# Reading the interface between a minibinder and an SH3 domain-containing protein

The starting design is a 94-residue minibinder that rests its strands and neighbouring loops against its target, an SH3 domain-containing protein. All structures and binding effects here are computed, not measured.

Target sequence: MKYIVIQSHVSNYPNPISLEKGDTVLIGNKYVGPENWNNWVYCYEERNNREGWVPEQIIHSKSKSVGFIIERYTAKELNVNVGEILVGSKELNGWIWCENVDKEAEGWVPKQNLGIS

Starting binder: MALEDMTPEELAAKYLPLVRRIAAAQGVEPTEEELSRMQVNPFYDENGDFPYVAAHVPYQSEEGQDSLRIFFDADGWIYLVADGEEPEPIERLQ

Computed backbone of the complex, before any changes:
Amino acid sequence: MKYIVIQSHVSNYPNPISLEKGDTVLIGNKYVGPENWNNWVYCYEERNNREGWVPEQIIHSKSKSVGFIIERYTAKELNVNVGEILVGSKELNGWIWCENVDKEAEGWVPKQNLGIS
Amino acid sequence: MALEDMTPEELAAKYLPLVRRIAAAQGVEPTEEELSRMQVNPFYDENGDFPYVAAHVPYQSEEGQDSLRIFFDADGWIYLVADGEEPEPIERLQ
């Protein structure tokens, strides 16, 4: 689906968590905020010392504090400016995985920062 | 109050003074806006024996976007955290 950026977005995470199926993570808090970004869980992956927000949908919890990842995932966000055209392919918990073909870049963008093109 | 019962605002308030001091010691000067985007998240290790508290501050450096990552453990140790390296102990609180 094509989107136009209506509000800019800059990533908070220069080295975002990246996970493969079967990886183990430590489970932290759920996201709390006004943006309606429900079901994001802050996770830490020890092997690579990376941390980031992970969708609950891909975490199979073994306990309150430890989970297994059931689907390949990266928390990489896409930096975008107003007026850019993006192609979105997946939506999770208020974020859309987007590609900017002109910049050969991809990553998560908040849905609220996008309009339908 | 147990860490798991604290709100994000309470966690941020608890750790912000330490994070400011550590940032200064590391030569990192996040803006107040960057500090307002700090994330503070408690964890347990896979054995459940030592809770970690992870602080993550995004900031703009000369090389581009960067982050200051700090762990606090249950014994009062403070660590600097970087990708692909063991967390570096830098100080123990008394």

On the binder's first strand, F43 lies against target L26, I27, G28, Y42, C43 and Y44. The second and third strands reach the target loop running from S11 to P14, and binder R69 forms a salt bridge with target E51. A later binder loop meets target N48, N49 and R50. Each variant is made from, and compared with, the best design so far, called the current lead.

## 1. F to R at position 71

Binder F71, on the third strand, rests against target Y44. What happens when a flexible, positive side chain replaces its ring?

Result: Predicted binding is far stronger, and this variant becomes the current lead. R71 only grazes target Y44, but binder N41 gains a hydrogen bond to the target N29 backbone, binder Q39 meets target W53, and binder E46 pairs with target K62. Removing the ring may let the wider interface settle better.

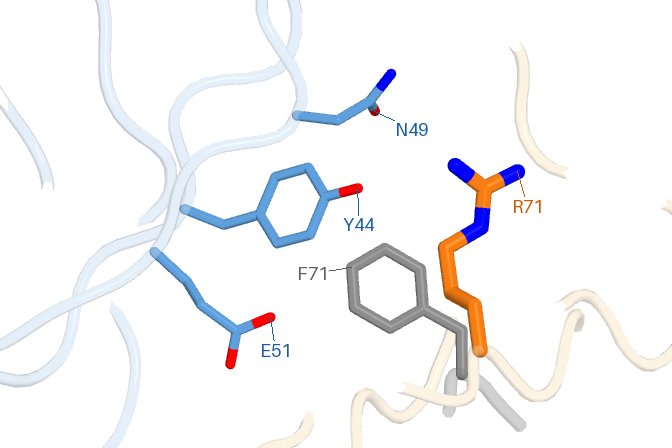
F to R at position 71, with the old side chain gray, the new one orange, and target Y44, N49 and E51 blue. Throughout, dashed lines are the polar contacts of just the one model drawn; the text goes by what most predictions agree on, which may be fewer bonds.

## 2. Y to L at position 44, H to M at position 56

Binder Y44, in a loop, brushes target L26, S65 and V66, while binder H56 contacts target Y13 and E51. Can nonaromatic side chains stand in for both?

Result: The variant comes out far behind in the prediction, with no reliable placement on the target. Either ring could matter, but the paired edits cannot show which.

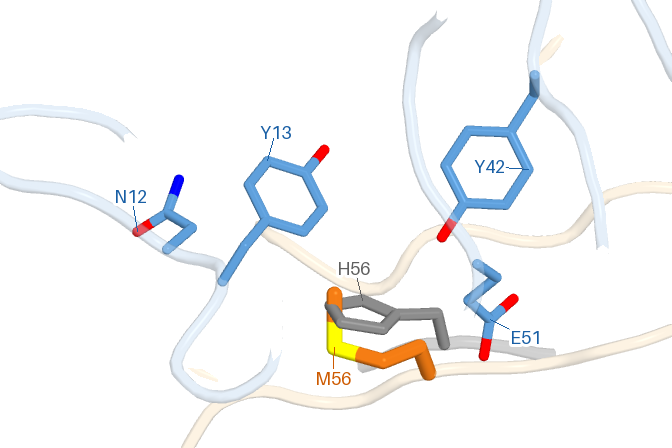
H to M at position 56, with target N12, Y13, Y42 and E51.

## 3. R to W at position 71

Binder R71 makes only glancing contact with target Y44. How does a broad aromatic side chain fare here?

Result: Predicted binding is much weaker, so R71 stays. W71 does lie against target Y44, but the hydrogen bond to the target N29 backbone and the salt bridge to target K62 disappear. Several contacts of the starting design return, suggesting that F and W both impose a less favorable seating.

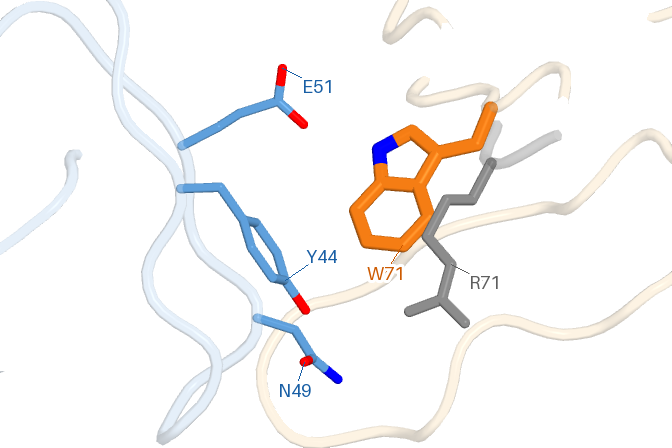
R to W at position 71, beside target Y44, N49 and E51.

## 4. Y to F at position 52

On the second strand, binder Y52 touches target L26 and hydrogen-bonds to target E46. What does removing its hydroxyl do?

Result: This variant comes out ahead in the prediction and becomes the current lead. F52 contacts both L26 and Y44 of the target, and binder R71 gains a salt bridge with target E46. The plain ring probably suits this hydrophobic patch while freeing the acid for a charged partner.

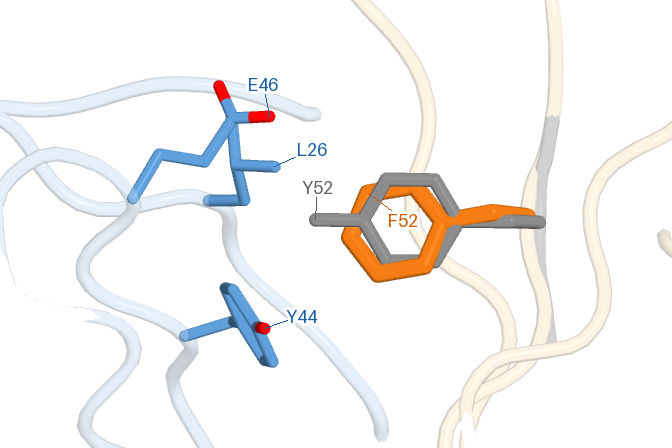
Y to F at position 52, with target L26, Y44 and E46.

## 5. F to M at position 43, Y to F at position 44

Binder F43 spans the target strands carrying L26 to G28 and Y42 to Y44, while binder Y44 skims target L26, S65 and V66. How do two hydrophobic replacements compare?

Result: The pair falls far behind in the prediction. The binder shifts, and M43 lacks the contact with target Y42, while F44 keeps the same light contacts. The lost ring at position 43 is the likelier cause, though neither edit is isolated.

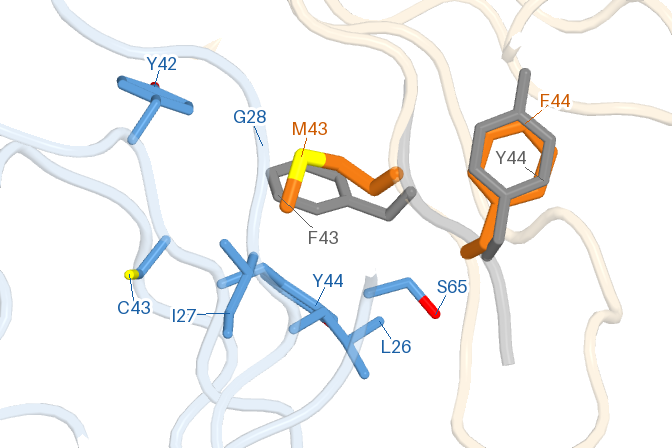
F to M at position 43 and Y to F at position 44, with target L26 to G28, Y42 to Y44, and S65.

## 6. A to T at position 82

Binder A82 sits in a loop, just within reach of target N48 and N49. Does a larger, polar side chain make a difference?

Result: Predicted binding is about the same, and the edit is not kept. T82 remains at the fringe, apparently with little for its hydroxyl to engage.

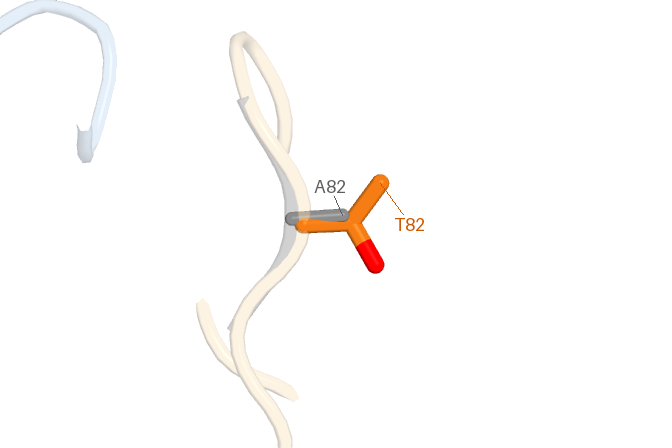
A to T at position 82, with no target residue near enough to be drawn.

## 7. F to L at position 52, R to K at position 69

Binder F52 covers target L26 and Y44. Binder R69 pairs with target E51 and hydrogen-bonds to the target N49 backbone. Is it enough to keep one hydrophobic and the other positive?

Result: Predicted binding is far weaker. L52 makes no lasting contact with the target, and K69 keeps the backbone bond but loses target E51. Both replacements may lack the necessary reach, although their shares of the loss are unknown.

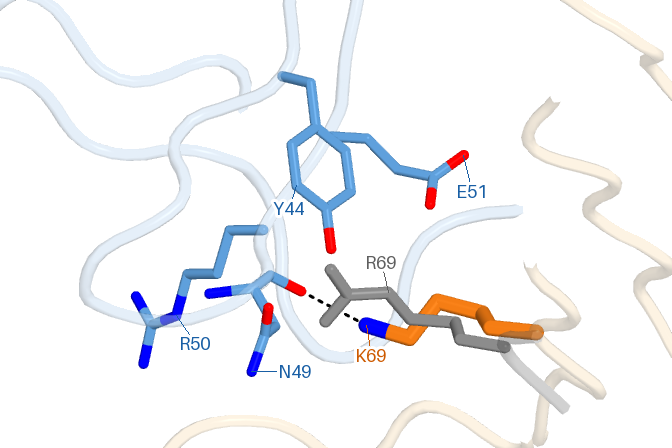
R to K at position 69, with target Y44, N49, R50 and E51.

## 8. A to I at position 54

The methyl group of binder A54, on the second strand, meets target Y44. What follows from adding bulk?

Result: The variant comes out behind in the prediction. I54 additionally reaches target E51, but binder N41 loses its hydrogen bonds to target N29. The branched side chain may act as a wedge, loosening contacts elsewhere.

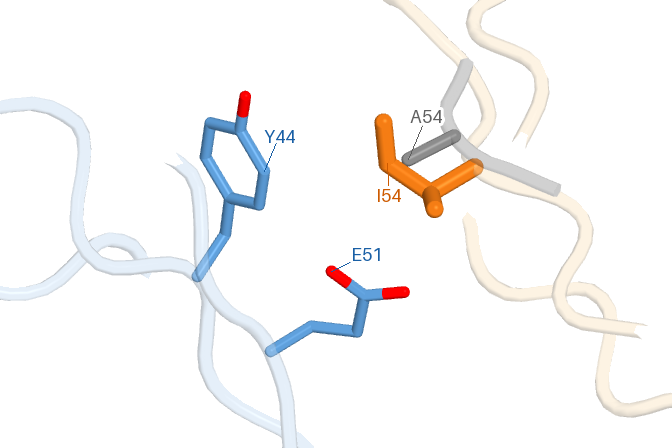
A to I at position 54, beside target Y44 and E51.

## 9. Q to L at position 39

Binder Q39, on the first strand, lies against target Y42 and W53. How do these rings receive a nonpolar neighbour?

Result: The prediction is roughly level, so the current lead stands. L39 adds contact with target Y13, while a hydrogen bond to target N29 and the salt bridge to target E46 are lost. Gains and losses may cancel.

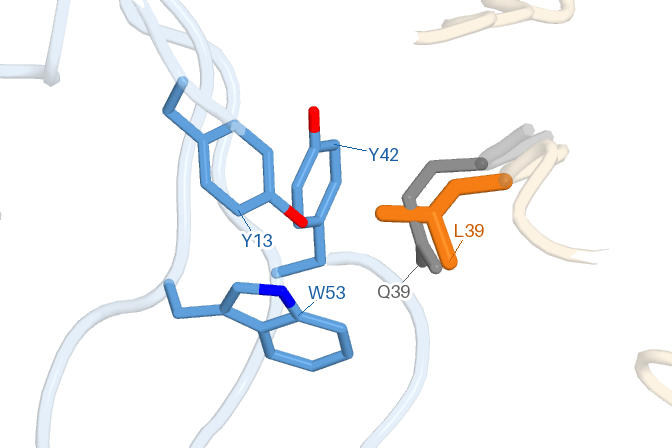
Q to L at position 39, with target Y13, Y42 and W53.

## 10. F to R at position 43

Binder F43 covers the patch around target G28 and Y42. Can a long, charged side chain take its place?

Result: This edit lands far behind in the prediction, and no dependable bound arrangement emerges. Burying a charge on this uncharged patch is probably costly, as is losing the ring.

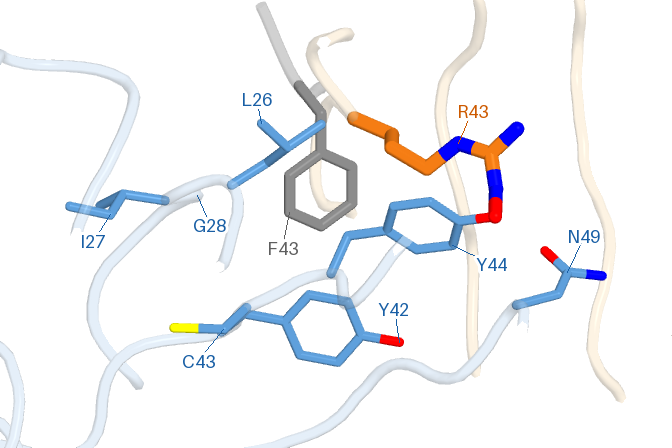
F to R at position 43, with target L26 to G28, Y42 to Y44, and N49.

## 11. P to R at position 58, G to N at position 84

Binder P58 lightly touches target N12, and binder G84 shares a backbone hydrogen bond with target N48. What do polar side chains bring to these sites?

Result: Predicted binding hardly changes, and neither edit is carried forward. R58 bonds to the target N12 backbone and lies along target Y13 and P14, while N84 adds a hydrogen bond to target R50. The new bonds may merely replace ones made with water.

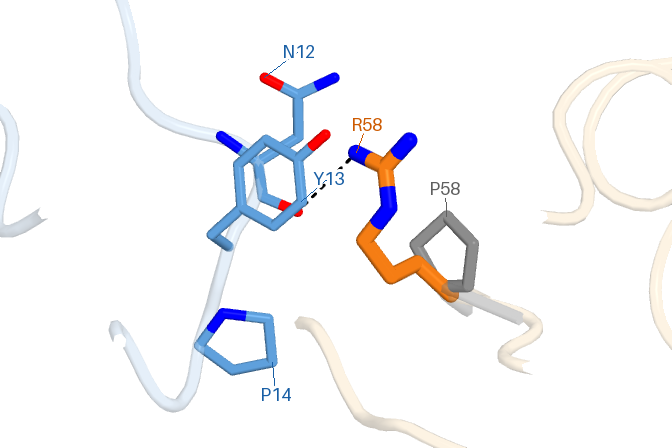
P to R at position 58, with target N12, Y13 and P14.

## 12. R to W at position 37

Binder R37, on the second helix, touches and hydrogen-bonds to target N12. What if it becomes aromatic?

Result: Predicted binding is weaker. W37 instead meets target V32, G33 and P34, and binder R69 and R71 lose their salt bridges. Engaging the new patch may pull the third strand out of alignment.

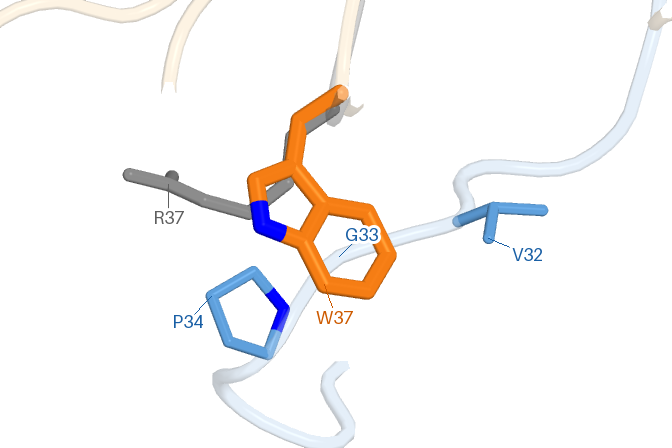
R to W at position 37, with the old binder overlaid on the new pose, near target V32, G33 and P34.

## 13. G to N at position 84

Binder G84 holds target N48 backbone to backbone. What does this edit do without its earlier partner?

Result: The variant runs about even with the current lead in the prediction and is set aside. N84 keeps the backbone bond and again reaches target R50, so that extra hydrogen bond seems to add little.

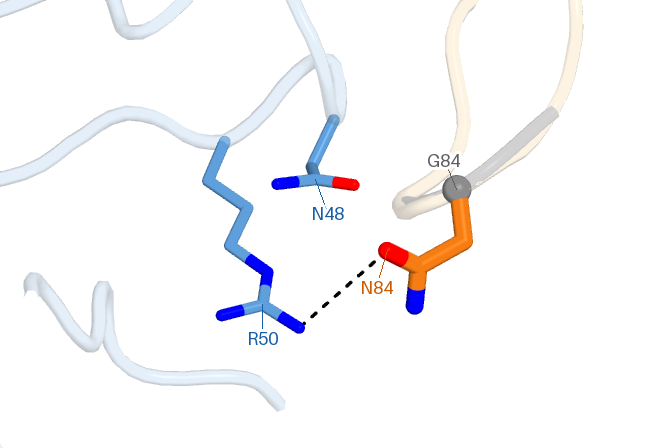
G to N at position 84, with target N48 and R50.

## 14. F to W at position 43, S to I at position 67

Binder F43 lies across the target strands around G28 and Y42, and binder S67 meets target P14. What happens when both grow?

Result: The pair comes out far behind in the prediction, leaving the binder's placement uncertain. W43 may be too large for its site, but I67 could also be responsible.

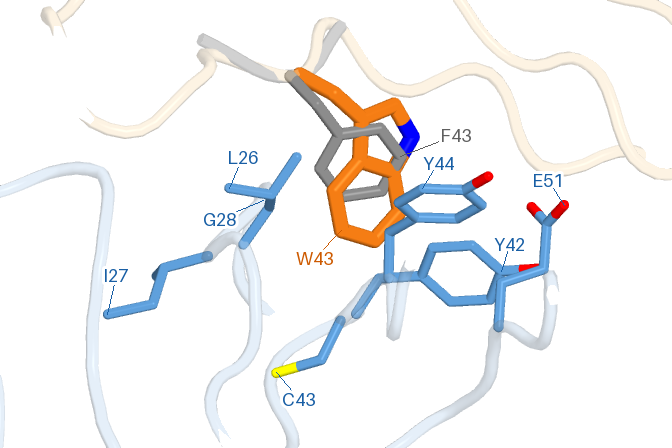
F to W at position 43, with target L26 to G28, Y42 to Y44, and E51.

## 15. F to V at position 52, E to Q at position 85

Binder F52 contacts target L26 and Y44, while the backbone of binder E85 bonds to target N49. How does shrinking one and neutralizing the other play out?

Result: Predicted binding is much weaker. Q85 retains the backbone bond, but V52 has no persistent target contact. This echoes L52 and points toward the missing ring, although both variants carry a second edit.

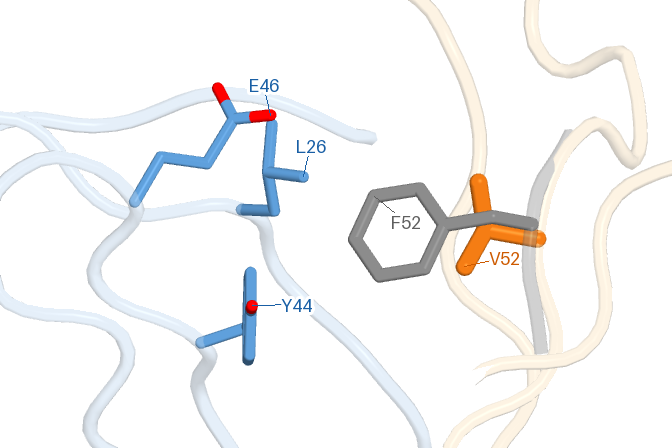
F to V at position 52, with target L26, Y44 and E46.

## 16. Q to V at position 39, Q to V at position 65

Binder Q39 rests on target Y42 and W53, and binder Q65 brushes target S11, N12 and P14. How do short, branched side chains fare at these strand positions?

Result: Together they come out ahead in the prediction, and both enter the current lead. V39 keeps the aromatic contacts, and V65 settles against target N12. Compact packing and valine's preference for strands may help, but neither edit can be credited alone.

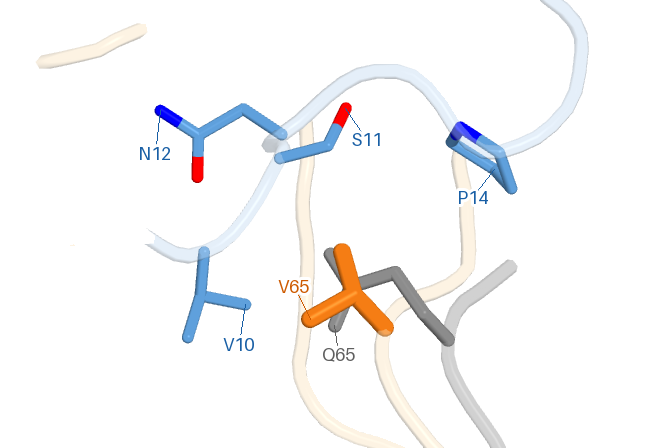
Q to V at position 65, with target V10, S11, N12 and P14.

## 17. E to L at position 46

Binder E46, in a loop, forms a salt bridge with target K62 and touches target V66. Does its charge matter?

Result: Predicted binding is essentially unchanged, and the current lead keeps E46. L46 lies against both target residues, so nonpolar contact may make up for the lost charge pair.

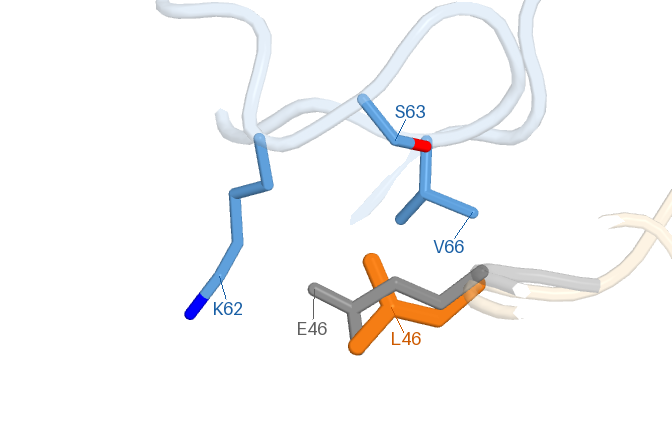
E to L at position 46, with target K62, S63 and V66.

## 18. V to F at position 39, N to I at position 41

Binder V39 contacts target Y42 and W53. Binder N41 also touches target Y42 and bonds to the target N29 backbone. What does more hydrophobic bulk do here?

Result: The variant ends up far behind in the prediction. F39 trades target Y42 for Y13, and I41 meets target G28 and Y42 but cannot make the side-chain hydrogen bond. That loss, crowding by F39, or both could explain the drop.

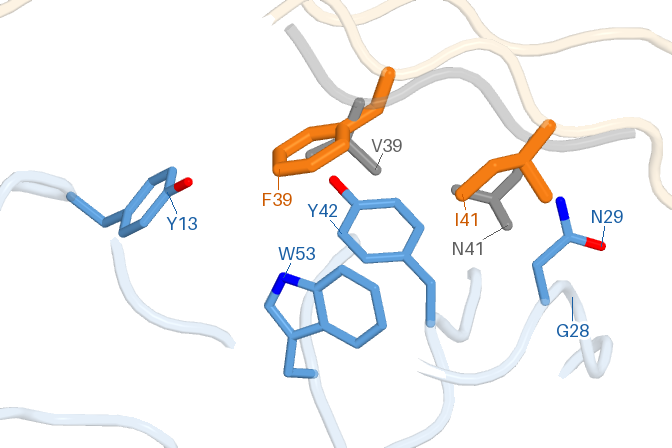
V to F at position 39 and N to I at position 41, with target Y13, G28, N29, Y42 and W53.

## The best design and what the target wants

Variant 16 is the best overall, with far stronger predicted binding than the start. It carries F to R at position 71, Y to F at position 52, and Q to V at positions 39 and 65.

Final binder: MALEDMTPEELAAKYLPLVRRIAAAQGVEPTEEELSRMVVNPFYDENGDFPFVAAHVPYQSEEGVDSLRIRFDADGWIYLVADGEEPEPIERLQ

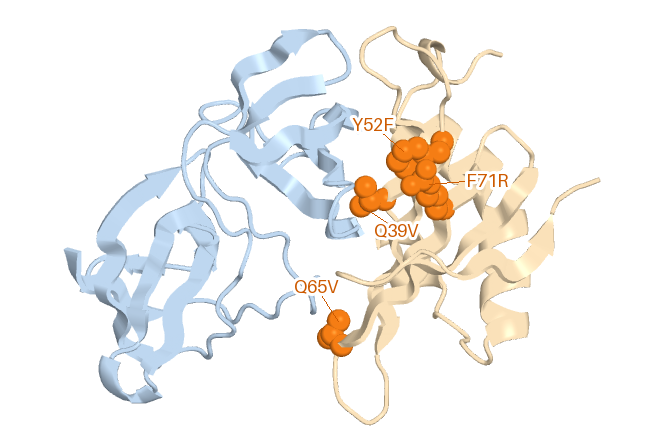
The whole final complex, with the target pale blue, the binder pale orange, and side chains that differ from the start as orange spheres.

The predictions favor phenylalanine at binder positions 43 and 52, covering the target strands around L26, G28, Y42 and Y44. Beside them, they favor a small residue at position 54 and arginine over an aromatic ring at position 71. Valines at positions 39 and 65 are favored as a pair.

The preferred polar contacts join binder N41 to the target N29 backbone, and binder R69 to target E51 and the N49 backbone, though both positions are edited only alongside others. The binder loop at positions 84 and 85 holds the target through its backbone, and extra polar groups at positions 82 and 84 bring no clear predicted gain.

The predictions argue against charge at position 43, added bulk at position 54, tryptophan at position 37 or 71 and, less directly, smaller aliphatic residues at position 52. They favor side chains that fit their own site while leaving the rest of the interface seated.